The target is a Campylobacterota protein containing a CMP/dCMP-type deaminase domain, and the sequence here may be only one domain of it. The binder is a nanobody of 126 residues.

Target sequence: MSDDDRAMMILEKAVFRAKKELEVNQNFRPFAMILHDDGKIKSIENRVEDIEESYELLRNSMEIRAREDSVDVIALVIDTLIPERFAKDVPTGIRLHLEEKSQENKQVSARYIYVPYELCKTTTSSDIFAKLYPPVPVGFPAEFIKKPKV

Starting nanobody: EVQLVESGGGLVQPGGSLRLSCAASGRTSSLDAMAWFRQAPGQEREFVAGIALRLGKRLYADSVRGRFTNSRDNSKNTLYLQMNSLRAEDTAVYYCAAQGKSSFRNLFDRNEYDYWGQGTLVTVSS

Folding the sequences together gives this model.
């Protein structure tokens, strides 16, 4: 499995989970996914009711877990407003914070991927769906998977 | 509790525009969502557009997407519905509704809304 295939797999799984929760609850809570070098994906979440506190605790957990040698990719996933400079017509999105071990030697080795979405109800049925729009990537230096400084 | 008062209804020609307002008062800090529903004669009350208040997330019925826009003014606790390109089938009584704070609830389901306004009539006719 190529490095691109590994990153795509975790992205697709995270987006699918977020999409399903949006269609059922019109919301989703912060969660993380870790792809290990054995190809297994582990989901991480907490029961903290305050959304901002839940996210911060999740971030803190990722700082510790991302140091493990067996971690190939992390994804930290939130429901958010897209910054205006990246938003066109659709202001809300699924944001994935992706970091990949395969990219650790690069200056820009992390990215946000914003997947804009709208929630709609069809007029002919009770179906609720999340219409997803093309992803908007934004690169930045890694925060979790990075080389030791010493 | 929460009180909702709609205004802005009236008579308009096809292709015209109207802006509805819903003023909320009372314990508005405890609301999770606000929405517009409408009811034409002989029909059930149907979802038109809504806002989940935490992110300002907007939701639309497919039949109005692109023509109607939700917005809110937090300083006045007011929900607006900008209705453009109006058609005869948009003729209805429009109701503002709100959900109190609770476990995640279906934002499209009229039965999950706790507070309702009196309605404002919109007539689209030549």
């Amino acid at each position: 499995m190529s490095d691109d295939d590994r990153a795509m797999m975790i992205l697709e799984k995270a987006v699918f989970r977020a999409k399903k929760e949006l269609e059922v609850n019109q919301n989703f809570r912060p969660f993380a996914m870790i792809l290990h070098d054995d190809g297994k994906i582990k989901s991480i979440e907490n029961r903290v009711e305050d959304i901002e506190e839940s996210y911060e605790l999740l971030r803190n957990s990722m700082e510790i877990r991302a140091r493990e040698d067996s971690v190939d990719v992390i994804a930290l996933v939130i429901d958010t407003l897209i910054p205006e400079r990246f938003a066109k017509d659709v202001p809300t999105g699924i944001r994935l914070h992706l970091e990949e071990k395969s990219q650790e030697n690069k200056q820009v080795s992390a990215r946000y991927i914003y997947v804009p979405y709208e929630l709609c109800k069809t007029t002919t049925s009770s179906d609720i769906f999340a219409k997803l729009y093309p992803p908007v990537p934004v690169g930045f230096p890694a925060e979790f998977i990075k080389k030791p400084k010493v | 509790e929460v009180q909702l008062v709609e205004s802005g209804g009236g008579l308009v020609q096809p292709g015209g525009s109207l802006r509805l307002s819903c003023a909320a008062s009372g314990r508005t800090s405890s609301l999770d969502a606000m929405a517009w529903f409408r009811q034409a004669p002989g029909q059930e009350r149907e979802f038109v557009a809504g806002i989940a208040l935490r992110l300002g997330k907007r939701l639309y019925a497919d039949s109005v997407r692109g023509r109607f826009t939700n917005s809110r003014d937090n300083s006045k606790n007011t929900l607006y519905l900008q209705m453009n390109s109006l058609r005869a089938e948009d003729t209805a009584v429009y109701y503002c509704a709100a959900q109190g704070k609770s476990s995640f609830r279906n934002l499209f389901d009229r039965n999950e809304y706790d507070y309702w306004g009196q309605g404002t009539l919109v007539t689209v006719s030549s």

The site centres on a target strand running from Tyr117 to Lys121, flanked by Asp79, Thr92 and Ile128 on other strands and by Gln26 on a loop. The nanobody meets it with CDR2, the adjoining framework and CDR3. Numbering runs sequentially along each chain rather than following an antibody scheme.

All structures and binding effects here are computed, and none has been measured. Each round puts one mutation into the template, the best design so far.

## Round 1: Phe108

Phenylalanine 108 to histidine, in CDR3, is likely to be very detrimental to binding. The phenyl ring nestles among the target's Gln26, Leu119, Cys120, Lys121 and Ile128, whereas the variant cannot be docked with confidence. A smaller, polar ring presumably suits this largely nonpolar patch poorly.

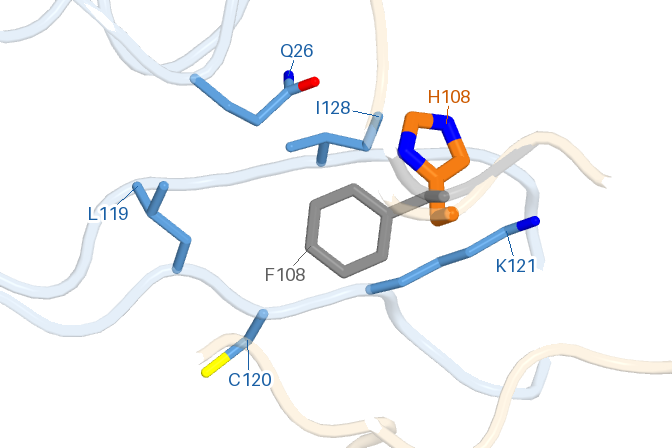
Phenylalanine 108 to histidine, overlaid on the earlier pose by Gln26, Leu119, Cys120, Lys121 and Ile128, with the old side chain gray, the new one orange and target residues blue. These views use one predicted model apiece and draw its polar contacts as dashes; the text goes by what most predictions agree on, which may be fewer bonds.

## Round 2: Phe104

Engineered into CDR3, phenylalanine 104 to glutamate is predicted to preserve binding. The ring rests on the target's Asn27 and Arg29, while glutamate finds no lasting partner. Elsewhere some packing is traded, and binder Arg58 gains backbone pairing with target Leu119. This ring seems dispensable, but with no clear gain the template stays.

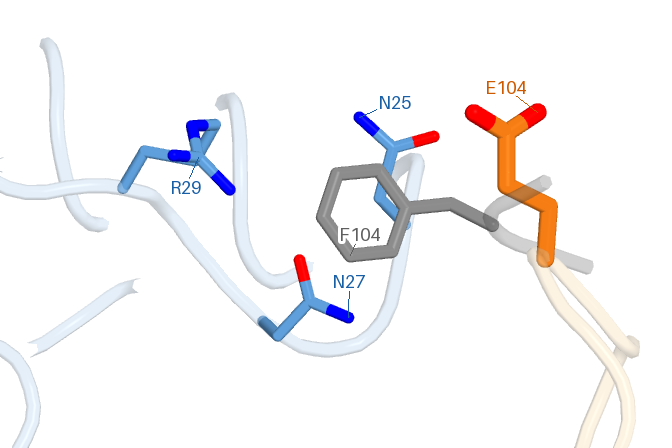
Phenylalanine 104 to glutamate, with the target's Asn25, Asn27 and Arg29.

## Round 3: Asn106

Predicted affinity for the asparagine 106 to threonine variant goes down sharply. This CDR3 asparagine only grazes the target's Gln26 and Ile128, yet the variant has no reliable pose. Such faint contacts do not explain the loss; perhaps asparagine shapes the loop that presents the binder's Leu107 and Phe108.

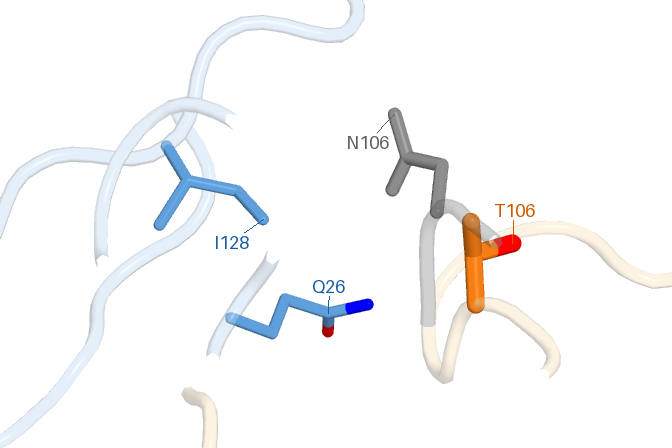
Asparagine 106 to threonine, with the target's Gln26 and Ile128.

## Round 4: Lys57

In terms of binding, lysine 57 to tyrosine, in CDR2, presumably makes the nanobody far inferior to the template. Lysine forms a salt bridge with the target's Asp79, hydrogen-bonds to Tyr117 and the Gln26 backbone, and lies against Thr92 and Tyr117. Tyrosine gives no convincing complex. A rigid ring may not fit where a slender chain can thread through.

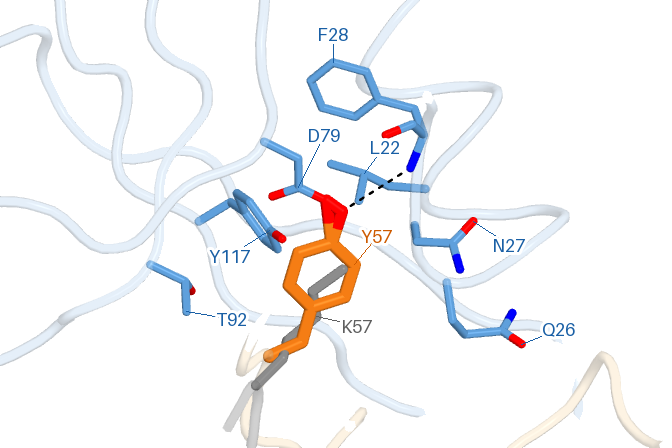
Lysine 57 to tyrosine, with target residues including Gln26, Asp79, Thr92 and Tyr117.

## Round 5: Leu59

The leucine 59 to phenylalanine variant is expected to lose much of its affinity. This CDR2 leucine sits against the target's Gln26 and Leu119, and with phenylalanine the docking becomes uncertain. Both are hydrophobic, so size or shape is the likelier problem, especially next to binder Tyr60, whose backbone pairs with the target strand.

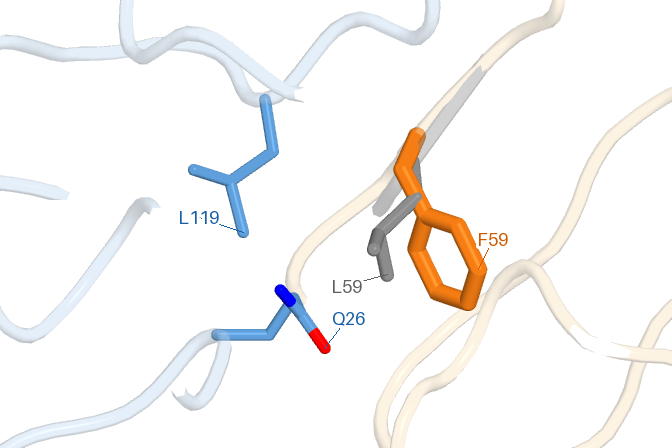
Leucine 59 to phenylalanine, with the target's Gln26 and Leu119.

## Round 6: Asp32

With aspartate 32 changed to asparagine in CDR1, predicted binding rises. Neither residue holds a contact with the target, and the only interface change is that binder Phe104 leaves target Asn27, so the contacts offer no explanation. Removing a negative charge might act indirectly on the loops. Asn32 enters the template.

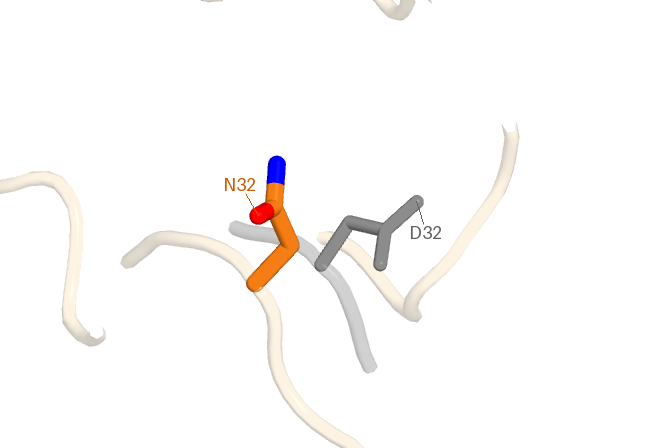
Aspartate 32 to asparagine, with no target residue near enough to draw.

## Round 7: Asp109

Aspartate 109 to glycine, in CDR3, is likely neutral for binding. Although it directly follows the binder's Phe108, this position makes no persistent contact in either form. Removing an aspartate is evidently no general recipe for improvement, and the template keeps Asp109.

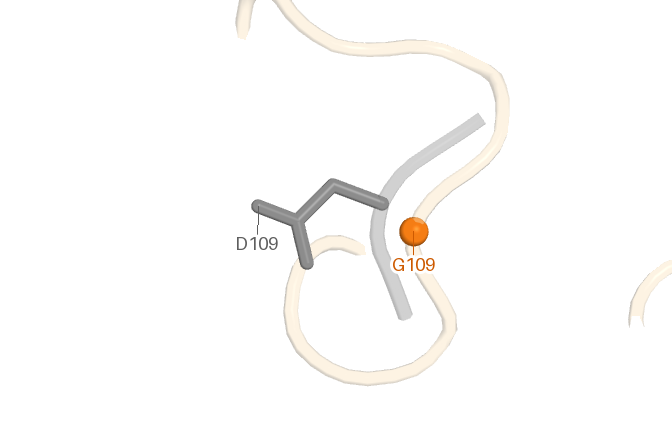
Aspartate 109 to glycine, with no target residue within drawing range.

## Round 8: Lys57

Introduced into the template, lysine 57 to phenylalanine loosens modelled binding greatly. Lysine's network with the target's Gln26, Asp79, Thr92 and Tyr117 gives way to a complex that cannot be placed reliably. Since tyrosine behaves the same way, the ring itself, rather than the hydroxyl, looks responsible.

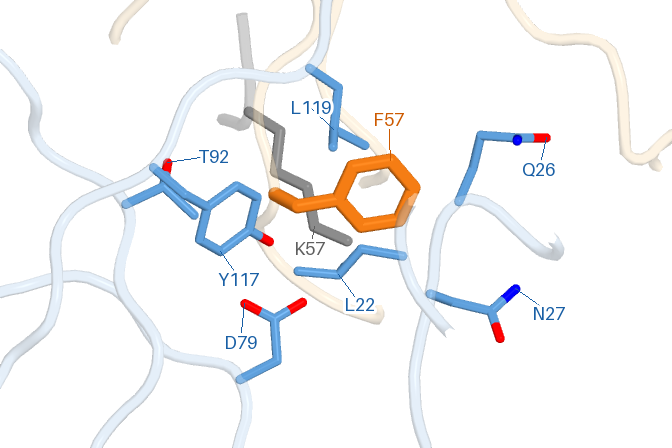
Lysine 57 to phenylalanine, with target residues including Gln26, Asp79, Thr92, Tyr117 and Leu119.

## Round 9: Leu55

Predicted affinity for leucine 55 to phenylalanine, in CDR2, drops steeply. Leucine fits against the target's Asp79 and Thr80, while phenylalanine merely brushes these, Leu81 and Thr92. Binder Lys57 also swaps its hydrogen bond to target Tyr117 for one to Asn27. The flat ring apparently cannot settle as closely as the branched chain.

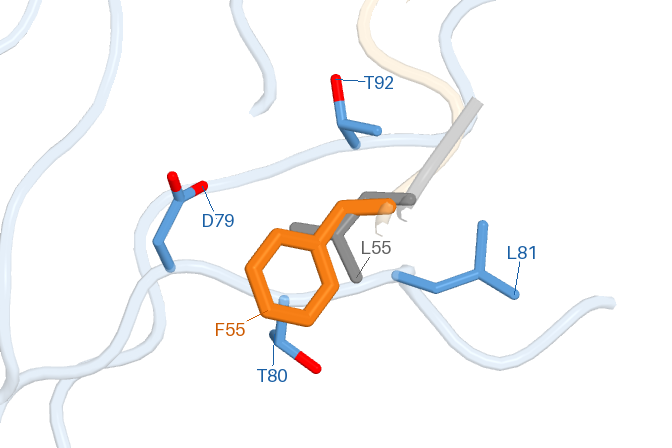
Leucine 55 to phenylalanine, with the target's Asp79, Thr80, Leu81 and Thr92.

## Round 10: Gly56

Glycine 56 to asparagine, in CDR2, presumably makes the nanobody a better binder than the template. Glycine hardly reaches the target's Thr92, but now the backbones of both Asn56 and binder Leu55 hydrogen-bond to it. Binder Arg58 also bonds to the target's Asp89 backbone and pairs, main chain to main chain, with Leu119.

The new bonds at position 56 involve its backbone, which suggests that replacing a flexible glycine helps seat the loop. Asn56 joins Asn32 in the template.

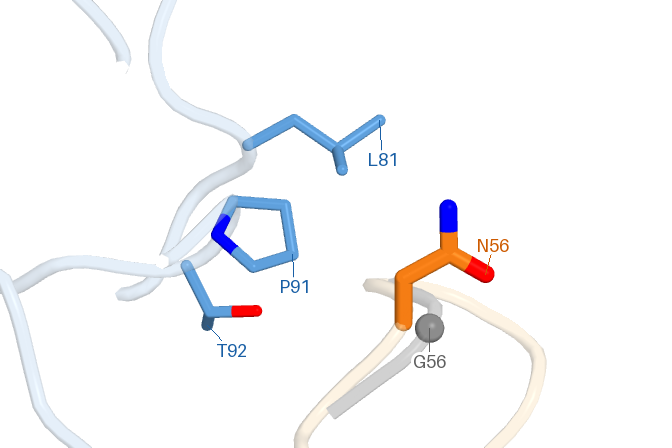
Glycine 56 to asparagine, with the target's Leu81, Pro91 and Thr92.

## Round 11: Leu31

The leucine 31 to isoleucine variant, in CDR1, is expected to lose a great deal of affinity. Neither isomer stays in touch with the target. Yet binder Leu55 and Asn56 lose their bonds to target Thr92, and binder Arg58 leaves Pro91. Gains elsewhere, including a salt bridge from binder Arg65 to target Glu118, do not compensate. Branching nearer the backbone may disturb the packing that supports CDR2.

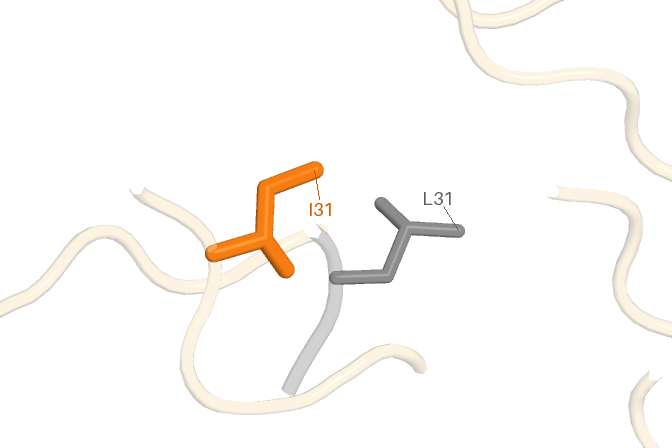
Leucine 31 to isoleucine, with no target residue close enough to show.

## Round 12: Phe108

With phenylalanine 108 replaced by leucine, computed binding falls. Of the ring's partners on the target, Gln26, Leu119, Cys120, Lys121 and Ile128, leucine keeps only Ile128. The pose shifts, and CDR2 gives up hydrogen bonds to target Thr92 and Asp89 while picking up contacts at Ile51, Asp79 and Leu81. Taken with the histidine result, this suggests the patch needs both nonpolar character and the breadth of a phenyl ring.

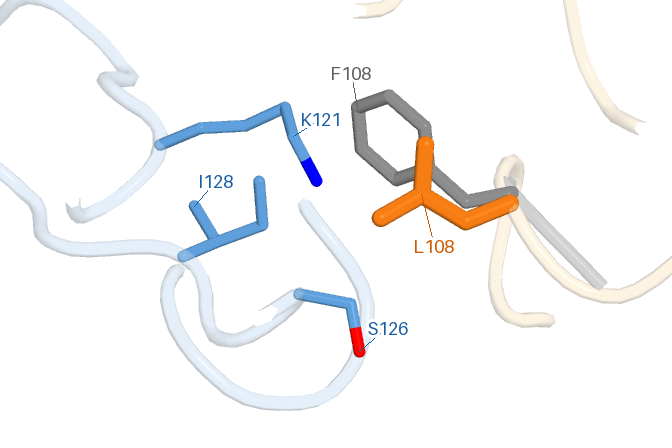
Phenylalanine 108 to leucine, with the old binder overlaid on the new pose by the target's Lys121, Ser126 and Ile128.

## Round 13: Asn56

Asparagine 56 to proline is likely to leave binding about where it is. Proline has no amide hydrogen, and the backbone bonds from binder positions 55 and 56 to target Thr92 disappear. In exchange, Pro56 leans on target Leu81, and binder Leu55 on Leu81 and Thr92. Packing seems to replace hydrogen bonding, and proline, like asparagine, is less flexible than glycine. The template retains Asn56.

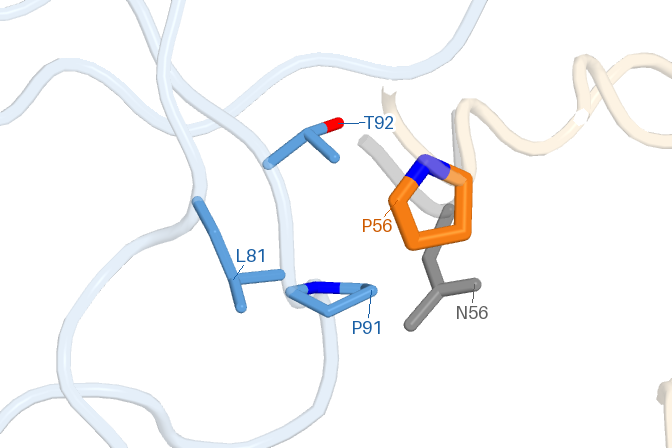
Asparagine 56 to proline, with the target's Leu81, Pro91 and Thr92.

## Round 14: Lys57

Built into the template, lysine 57 to threonine is predicted to tighten binding. The salt bridge to target Asp79 and the bond to the Gln26 backbone are gone, but threonine keeps the packing against Thr92, Tyr117 and Leu119. Its backbone now hydrogen-bonds to Thr92, against which binder Leu55 also settles.

The charge is therefore unnecessary here. A compact residue that favors extended backbone probably lets CDR2 lie closer. Thr57 is carried forward.

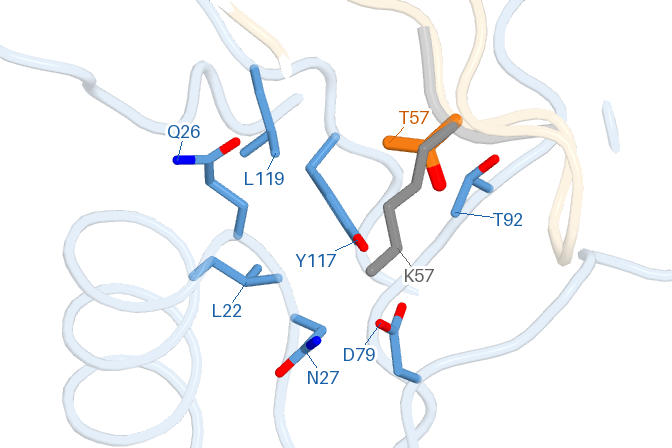
Lysine 57 to threonine, with target residues including Gln26, Asp79, Thr92, Tyr117 and Leu119.

## Round 15: Thr57

Predicted affinity for threonine 57 to histidine goes down dramatically. Threonine's backbone bond to target Thr92 and its fit against Thr92, Tyr117 and Leu119 give way to no credible pose. Histidine thus follows tyrosine and phenylalanine, implying that this spot excludes aromatic rings whatever their polarity.

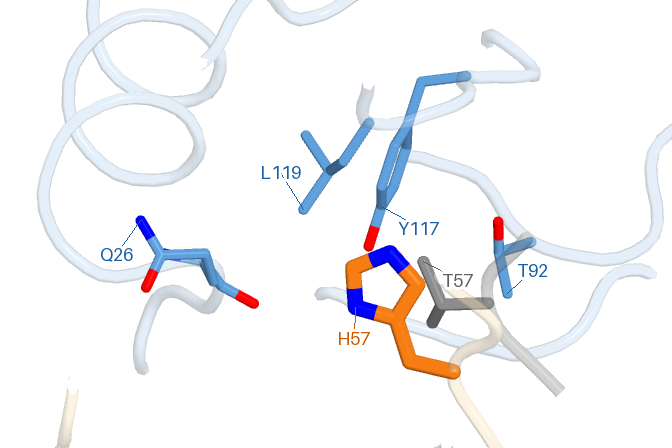
Threonine 57 to histidine, with the target's Gln26, Thr92, Tyr117 and Leu119.

## The resulting design

The best design comes from round 14 and carries aspartate 32 to asparagine, glycine 56 to asparagine and lysine 57 to threonine. It is predicted to bind far better than the starting nanobody, with a confidently modelled interface.

Final nanobody: EVQLVESGGGLVQPGGSLRLSCAASGRTSSLNAMAWFRQAPGQEREFVAGIALRLNTRLYADSVRGRFTNSRDNSKNTLYLQMNSLRAEDTAVYYCAAQGKSSFRNLFDRNEYDYWGQGTLVTVSS

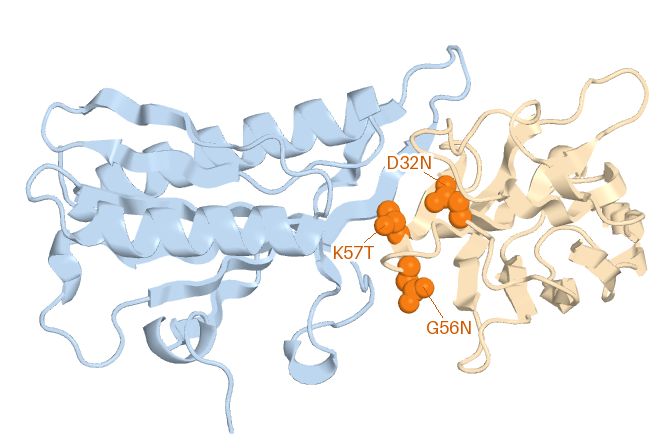
The whole final complex, with the target pale blue, the binder pale orange and the side chains that differ from the start as orange spheres.

## What this target wants

The predictions favor an interface built on backbone hydrogen bonds. Binder Arg58, Tyr60 and Asp62 pair with the target strand at Leu119 and Lys121, while positions 55 to 57 bond to target Thr92. Around these, they favor leucine at binder positions 55 and 59, asparagine or proline rather than glycine at 56, and a compact threonine at 57.

In CDR3, they favor phenylalanine at 108 to cover the target's Leu119, Cys120 and Ile128, next to binder Leu107, which holds target Gln26. Binder positions 104 and 109 appear tolerant, and asparagine is preferred to aspartate at 32.

The changes predicted to hurt are aromatic rings at binder positions 55, 57 and 59, and a smaller or more polar residue at 108. Leu31 and Asn106 are also best kept, since even modest substitutions there are computed to cost heavily despite little or no direct contact.